User: The target is a response regulatory domain-containing protein.

Target sequence: MPTASILVLEDEDLIRDLLTTVLEDAGFKVTAFQTADQGCDFLETHPGEVNMVVSDIRMPGKMDGYDLSMLAAERWPALPILLTSGFSGRDLVLGPNVEFLPKPWTSERLLNKVNKSLHIH

Starting nanobody, with both chains numbered sequentially: QWQLVESGGGLVQAGGSLRLSCTASGFTISTYNTGWYRQTAGNEREWVAFIFTSGTTNYADSVKGRFTISRDNAKNTVYLQMNSLKPEDTAVYYCATWRRVGGEHLDYWGQGTPVTVSS

Advisor: Every structure and effect on binding here is computationally predicted, not measured.

User: What does T56S+D107A do to the nanobody?

Advisor: The prediction is essentially unchanged, so the start remains the parent. In CDR2, Ser56 rests against target Glu74 as threonine did. In CDR3, Ala107 only grazes target Asp91 and Val93, suggesting that the aspartate's packing on Val93 is dispensable.

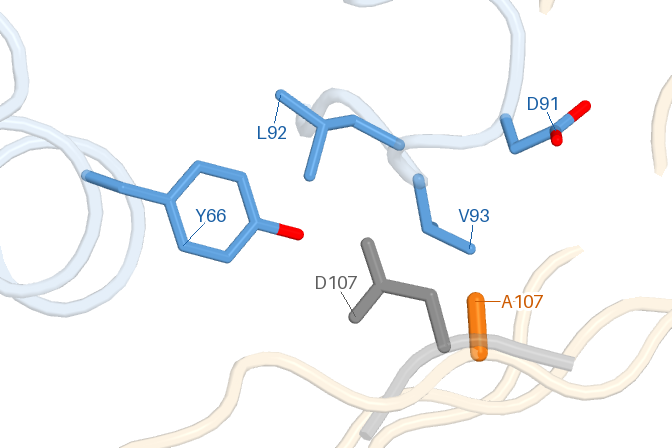
D107A beside target Asp91 and Val93, with the old side chain gray, the new one orange and target residues blue. The close-ups each come from a single predicted structure, whose polar contacts are dashed; the text follows the consensus of the predictions, so the two can differ.

User: What about R100G+Y108T in CDR3?

Advisor: It is a predicted loss, with no reliable binding pose. Glycine cannot form Arg100's salt bridge to target Asp67, a plausible cause, although replacing the binder's Tyr108, which has no stable target contact, could also matter.

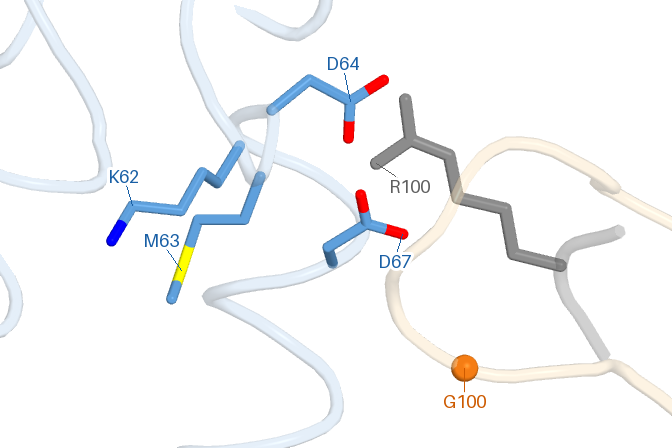
R100G overlaid on the parent's pose, near target Asp64 and Asp67.

User: And F52L+R100S?

Advisor: This design comes out behind in the prediction, its placement uncertain. It removes both the CDR2 ring lying against target Ala73 and Glu74 and the charge paired with target Asp67. Either could be responsible.

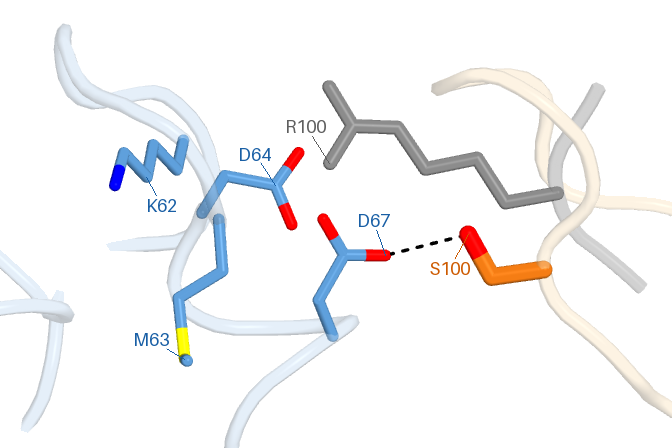
R100S near target Asp64 and Asp67.

User: How does F52Y+T97L fare?

Advisor: A loss is predicted, and no clear pose emerges. Tyr52 adds a hydroxyl to the ring that meets target Ala73 and Glu74, while Leu97 enlarges a CDR3 residue that only brushed target Val93. Either addition may fit poorly.

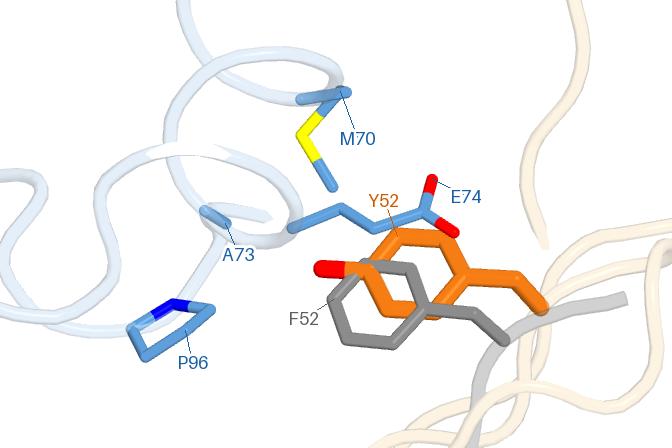
F52Y beside target Ala73, Glu74 and Pro96.

User: What happens with F50T+H105F?

Advisor: It falls behind in the prediction and docks unreliably. Threonine is much smaller than CDR2's Phe50, which covers target Met70, Gly95 and Pro96. In CDR3, His105 touches target Tyr66 and hydrogen-bonds to target Asp64, a bond phenylalanine cannot make.

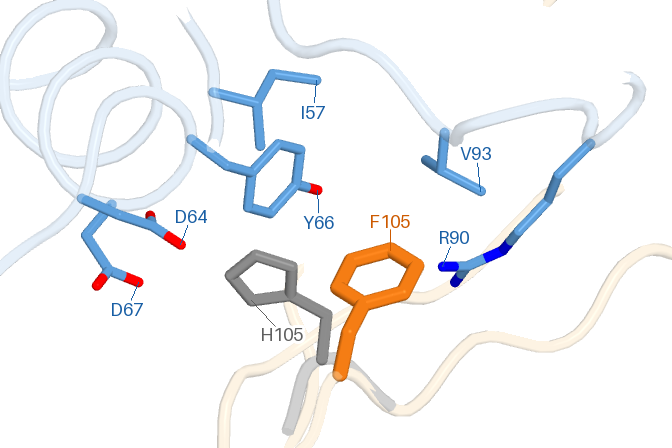
H105F near target Asp64 and Tyr66.

User: And S54A+Y108F?

Advisor: The result is a predicted loss, without a settled pose. Each substitution removes a hydroxyl. Only that of Ser54, in CDR2, bonds to the target, at Glu74, making it the likelier cause.

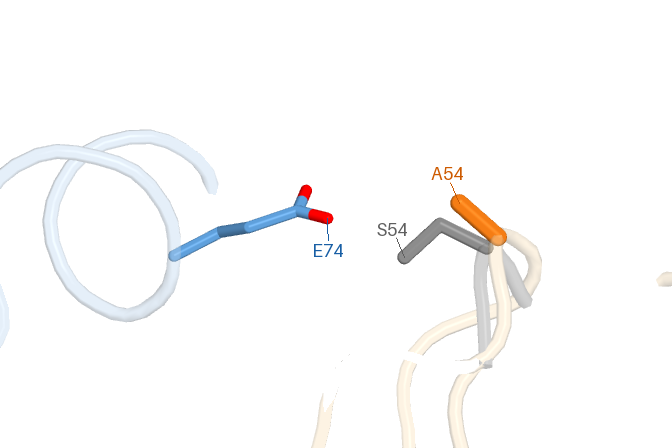
S54A beside target Glu74.

User: What does F52R+W98R do?

Advisor: It comes out behind, with no dependable placement in the prediction. In the parent, CDR3's Trp98 lies against target Tyr66, Met70 and Val93, and Phe52 against target Ala73 and Glu74. Flexible, charged arginines probably replace this aromatic packing poorly.

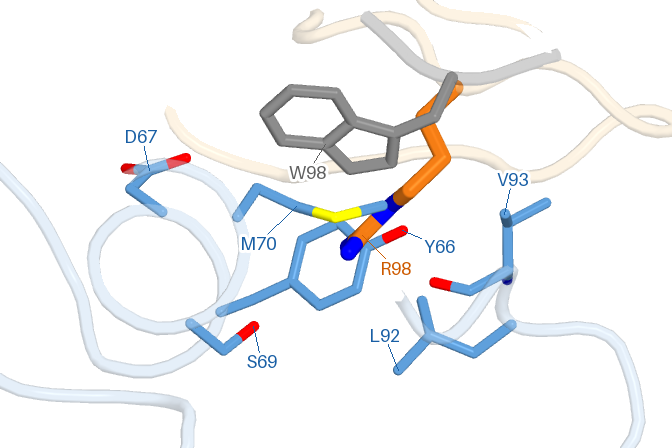
W98R overlaid on the parent's pose, near target Tyr66, Met70 and Val93.

User: How about W98Y+D107S?

Advisor: This is a large predicted gain, and it becomes the parent. Tyr98 keeps tryptophan's packing on target Tyr66, Met70 and Val93 without its hydrogen bond to Tyr66. Ser107 only skims the target where aspartate pressed on Val93. Elsewhere, the binder's Phe52 reaches target Pro96, while its Asn58 loses a bond to the backbone of target Ala73. The smaller side chains may let the nanobody seat better, but neither substitution is tested alone.

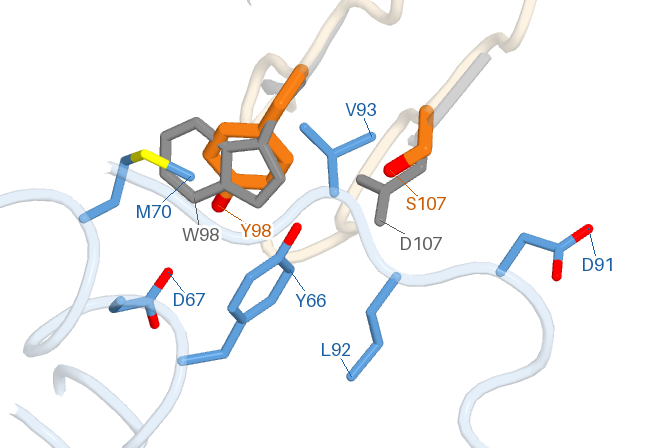
W98Y+D107S beside target Tyr66, Met70 and Val93.

User: What about N33H in CDR1?

Advisor: It comes out ahead in the prediction and is carried forward. Asparagine hardly reached target Met70, whereas His33 packs against it. The ring probably gives methionine a broader surface to rest on.

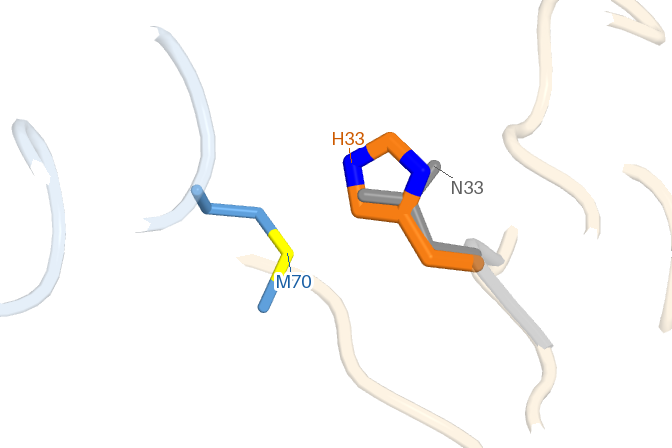
N33H beside target Met70.

User: And F50Y+N58H in CDR2?

Advisor: A large loss is predicted. Tyr50 retains the contacts with target Met70, Gly95 and Pro96. His58 keeps asparagine's contact with target Pro96, adding target Pro77 and a bond to the backbone of target Glu74. These contacts do not explain the loss.

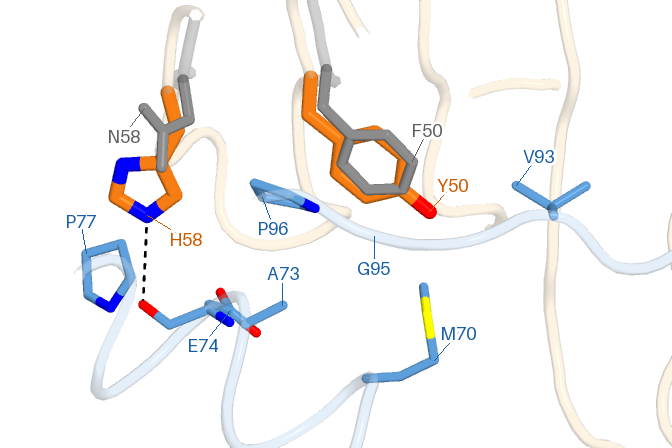
F50Y+N58H near target Met70, Glu74, Pro77 and Pro96.

User: How does T31D+S107F compare?

Advisor: The pair brings a predicted gain and joins the parent. Where serine made only glancing contact, Phe107 lies against target Tyr66, Leu92 and Val93. Covering this hydrophobic patch is a plausible reason. Position 31 in CDR1 has no lasting target contact before or after, though its contribution cannot be excluded.

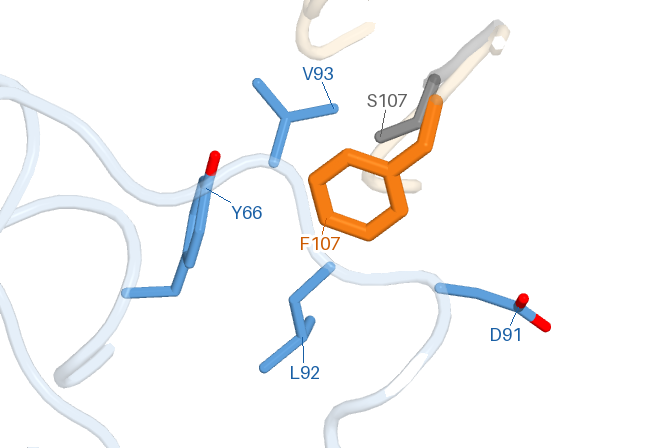
S107F beside target Tyr66, Leu92 and Val93.

User: What happens with N58W+R100Y?

Advisor: This design comes out far behind in the prediction. Trp58 touches target Pro77 as well as Pro96. Tyr100 stays against target Asp67 and bonds to the backbone of target Lys62, but the salt bridge is gone. Losing that charge pair fits the other Arg100 results, although each involves a second substitution.

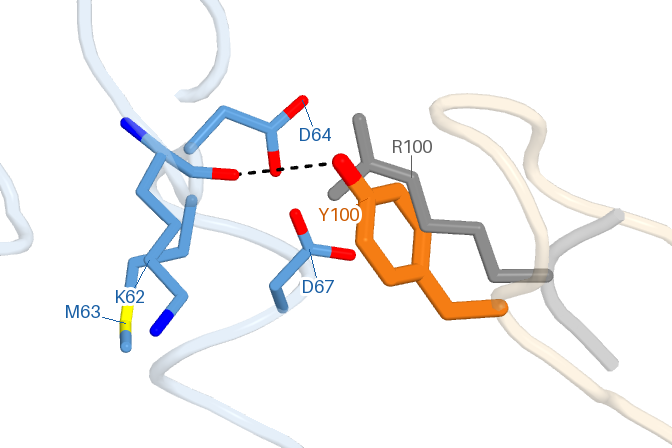
R100Y near target Lys62 and Asp67.

User: And S54L alone?

Advisor: That gives a predicted loss. Serine's hydrogen bond to target Glu74 gives way to a faint touch from leucine. As with alanine, a nonpolar side chain seems to leave the carboxylate short of a partner.

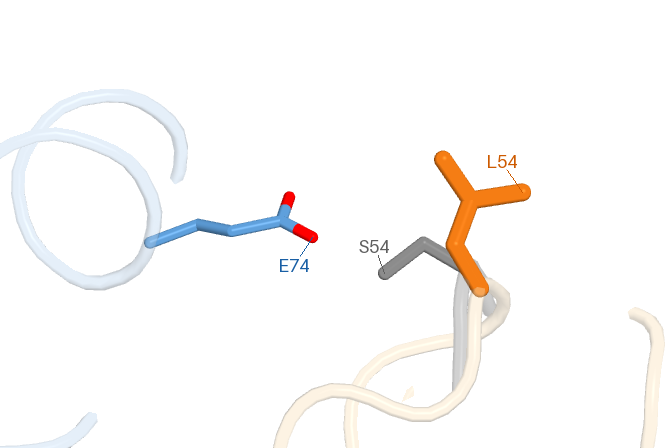
S54L beside target Glu74.

User: What does F52H do?

Advisor: The prediction puts it far behind. His52 keeps contact with target Glu74 but loses target Ala73 and Pro96. The binder's His33 also leaves target Met70, while its Asn58 regains the backbone bond to target Ala73. A smaller, more polar ring apparently fills this site poorly.

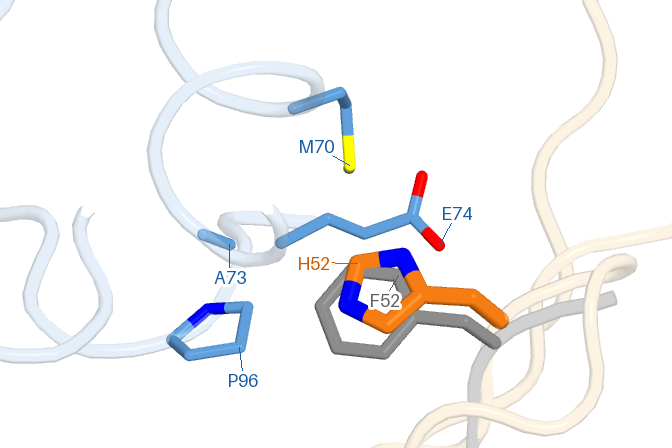
F52H near target Met70, Ala73, Glu74 and Pro96.

User: How about H33P+T34V in CDR1?

Advisor: It is a predicted loss. Pro33 gives up histidine's packing on target Met70, and position 34 has no stable target contact either way. The binder's Tyr98 and Arg100 lose packing on target Val93 and Asp67 respectively, while its His105 gains a bond to that aspartate. The disturbance may therefore spread to CDR3.

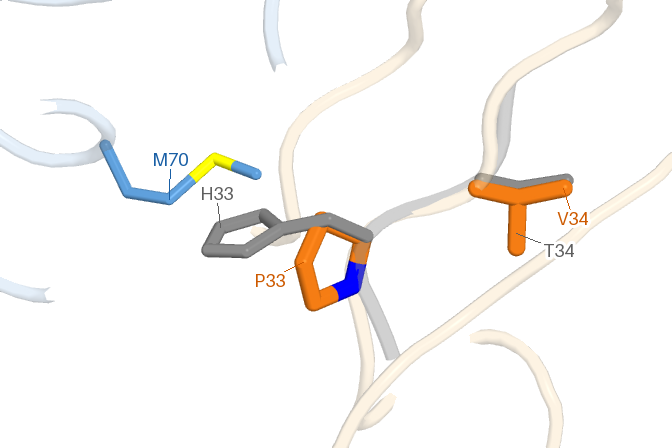
H33P+T34V near target Met70.

User: And S54D+H105F?

Advisor: This one lands far behind in the prediction, with no trustworthy pose. Asp54 puts a negative charge where serine bonded to target Glu74, and Phe105 cannot keep histidine's bond to target Asp64. Both seem ill suited to acidic neighbors.

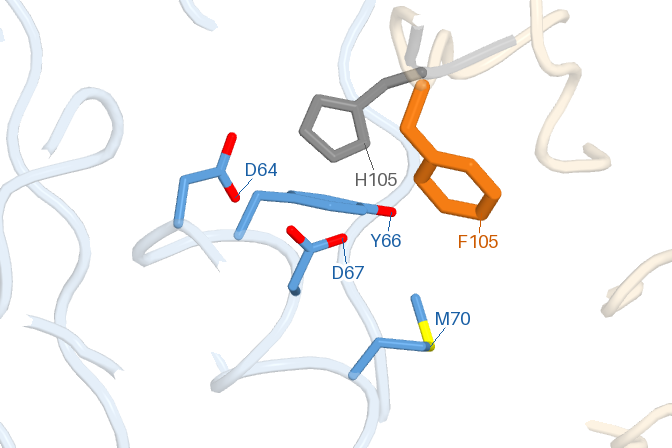
H105F overlaid on the parent's pose, near target Asp64 and Tyr66.

User: What comes of H33Y+F50H?

Advisor: The outcome is a large predicted loss. Tyr33 keeps target Met70 and adds target Val93, but His50 loses target Met70 and Gly95, holding only Pro96. The binder's Phe52 and Asn58 leave that proline, and its Tyr98 leaves target Val93. New hydrogen bonds, from Tyr98 to target Asp67 and from Arg100 to the backbone of target Lys62, apparently cannot offset the lost packing.

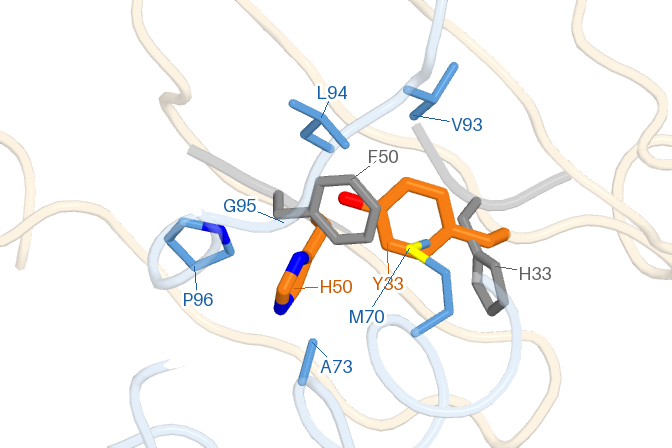
H33Y+F50H near target Met70, Val93, Gly95 and Pro96.

User: What about F52K?

Advisor: It comes out far behind in the prediction, its pose unresolved. Lysine could in principle pair with target Glu74, but it lacks the flat ring that also spans target Ala73 and Pro96. Nonpolar packing seems to matter more here than charge.

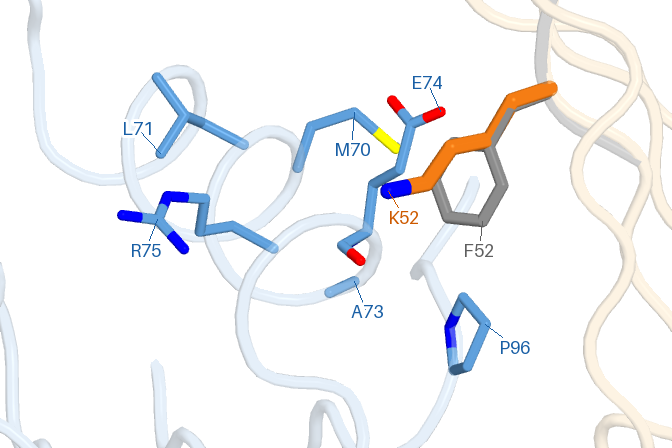
F52K overlaid on the parent's pose, near target Ala73, Glu74 and Pro96.

User: Which design ranks highest overall?

Advisor: The one carrying T31D+N33H+W98Y+D107F, a large predicted gain over the start, with a confidently modelled interface.

Its sequence is: QWQLVESGGGLVQAGGSLRLSCTASGFTISDYHTGWYRQTAGNEREWVAFIFTSGTTNYADSVKGRFTISRDNAKNTVYLQMNSLKPEDTAVYYCATYRRVGGEHLFYWGQGTPVTVSS

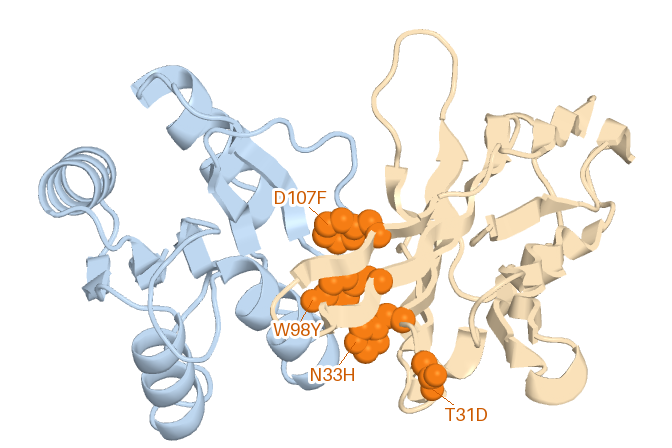
The whole final complex, with the target pale blue, the binder pale orange and side chains that differ from the start as orange spheres.

User: What does this target want from a binder?

Advisor: The predictions favor rings over the target's Tyr66, Met70, Ala73, Leu92, Val93 and Pro96, supplied by the binder's His33, Phe50, Phe52, Tyr98 and Phe107. Framework Tyr37, Trp47 and Trp109, which are not varied, hold the target loop from Asp91 to Pro96 through packing and backbone hydrogen bonds.

For the target's acidic residues, they favor polar partners: the binder's Ser54 and Thr56 hydroxyls for Glu74, its positive Arg100 for Asp67, and its His105 for Asp64.

They disfavor histidine or lysine at binder position 52 and leucine at 54. Paired substitutions also argue, less directly, against replacing the binder's Phe50, Arg100 or His105, enlarging its Asn58, or placing an acid at 54. Extra hydrogen bonds bring no predicted gain in designs that give up central packing or the salt bridge.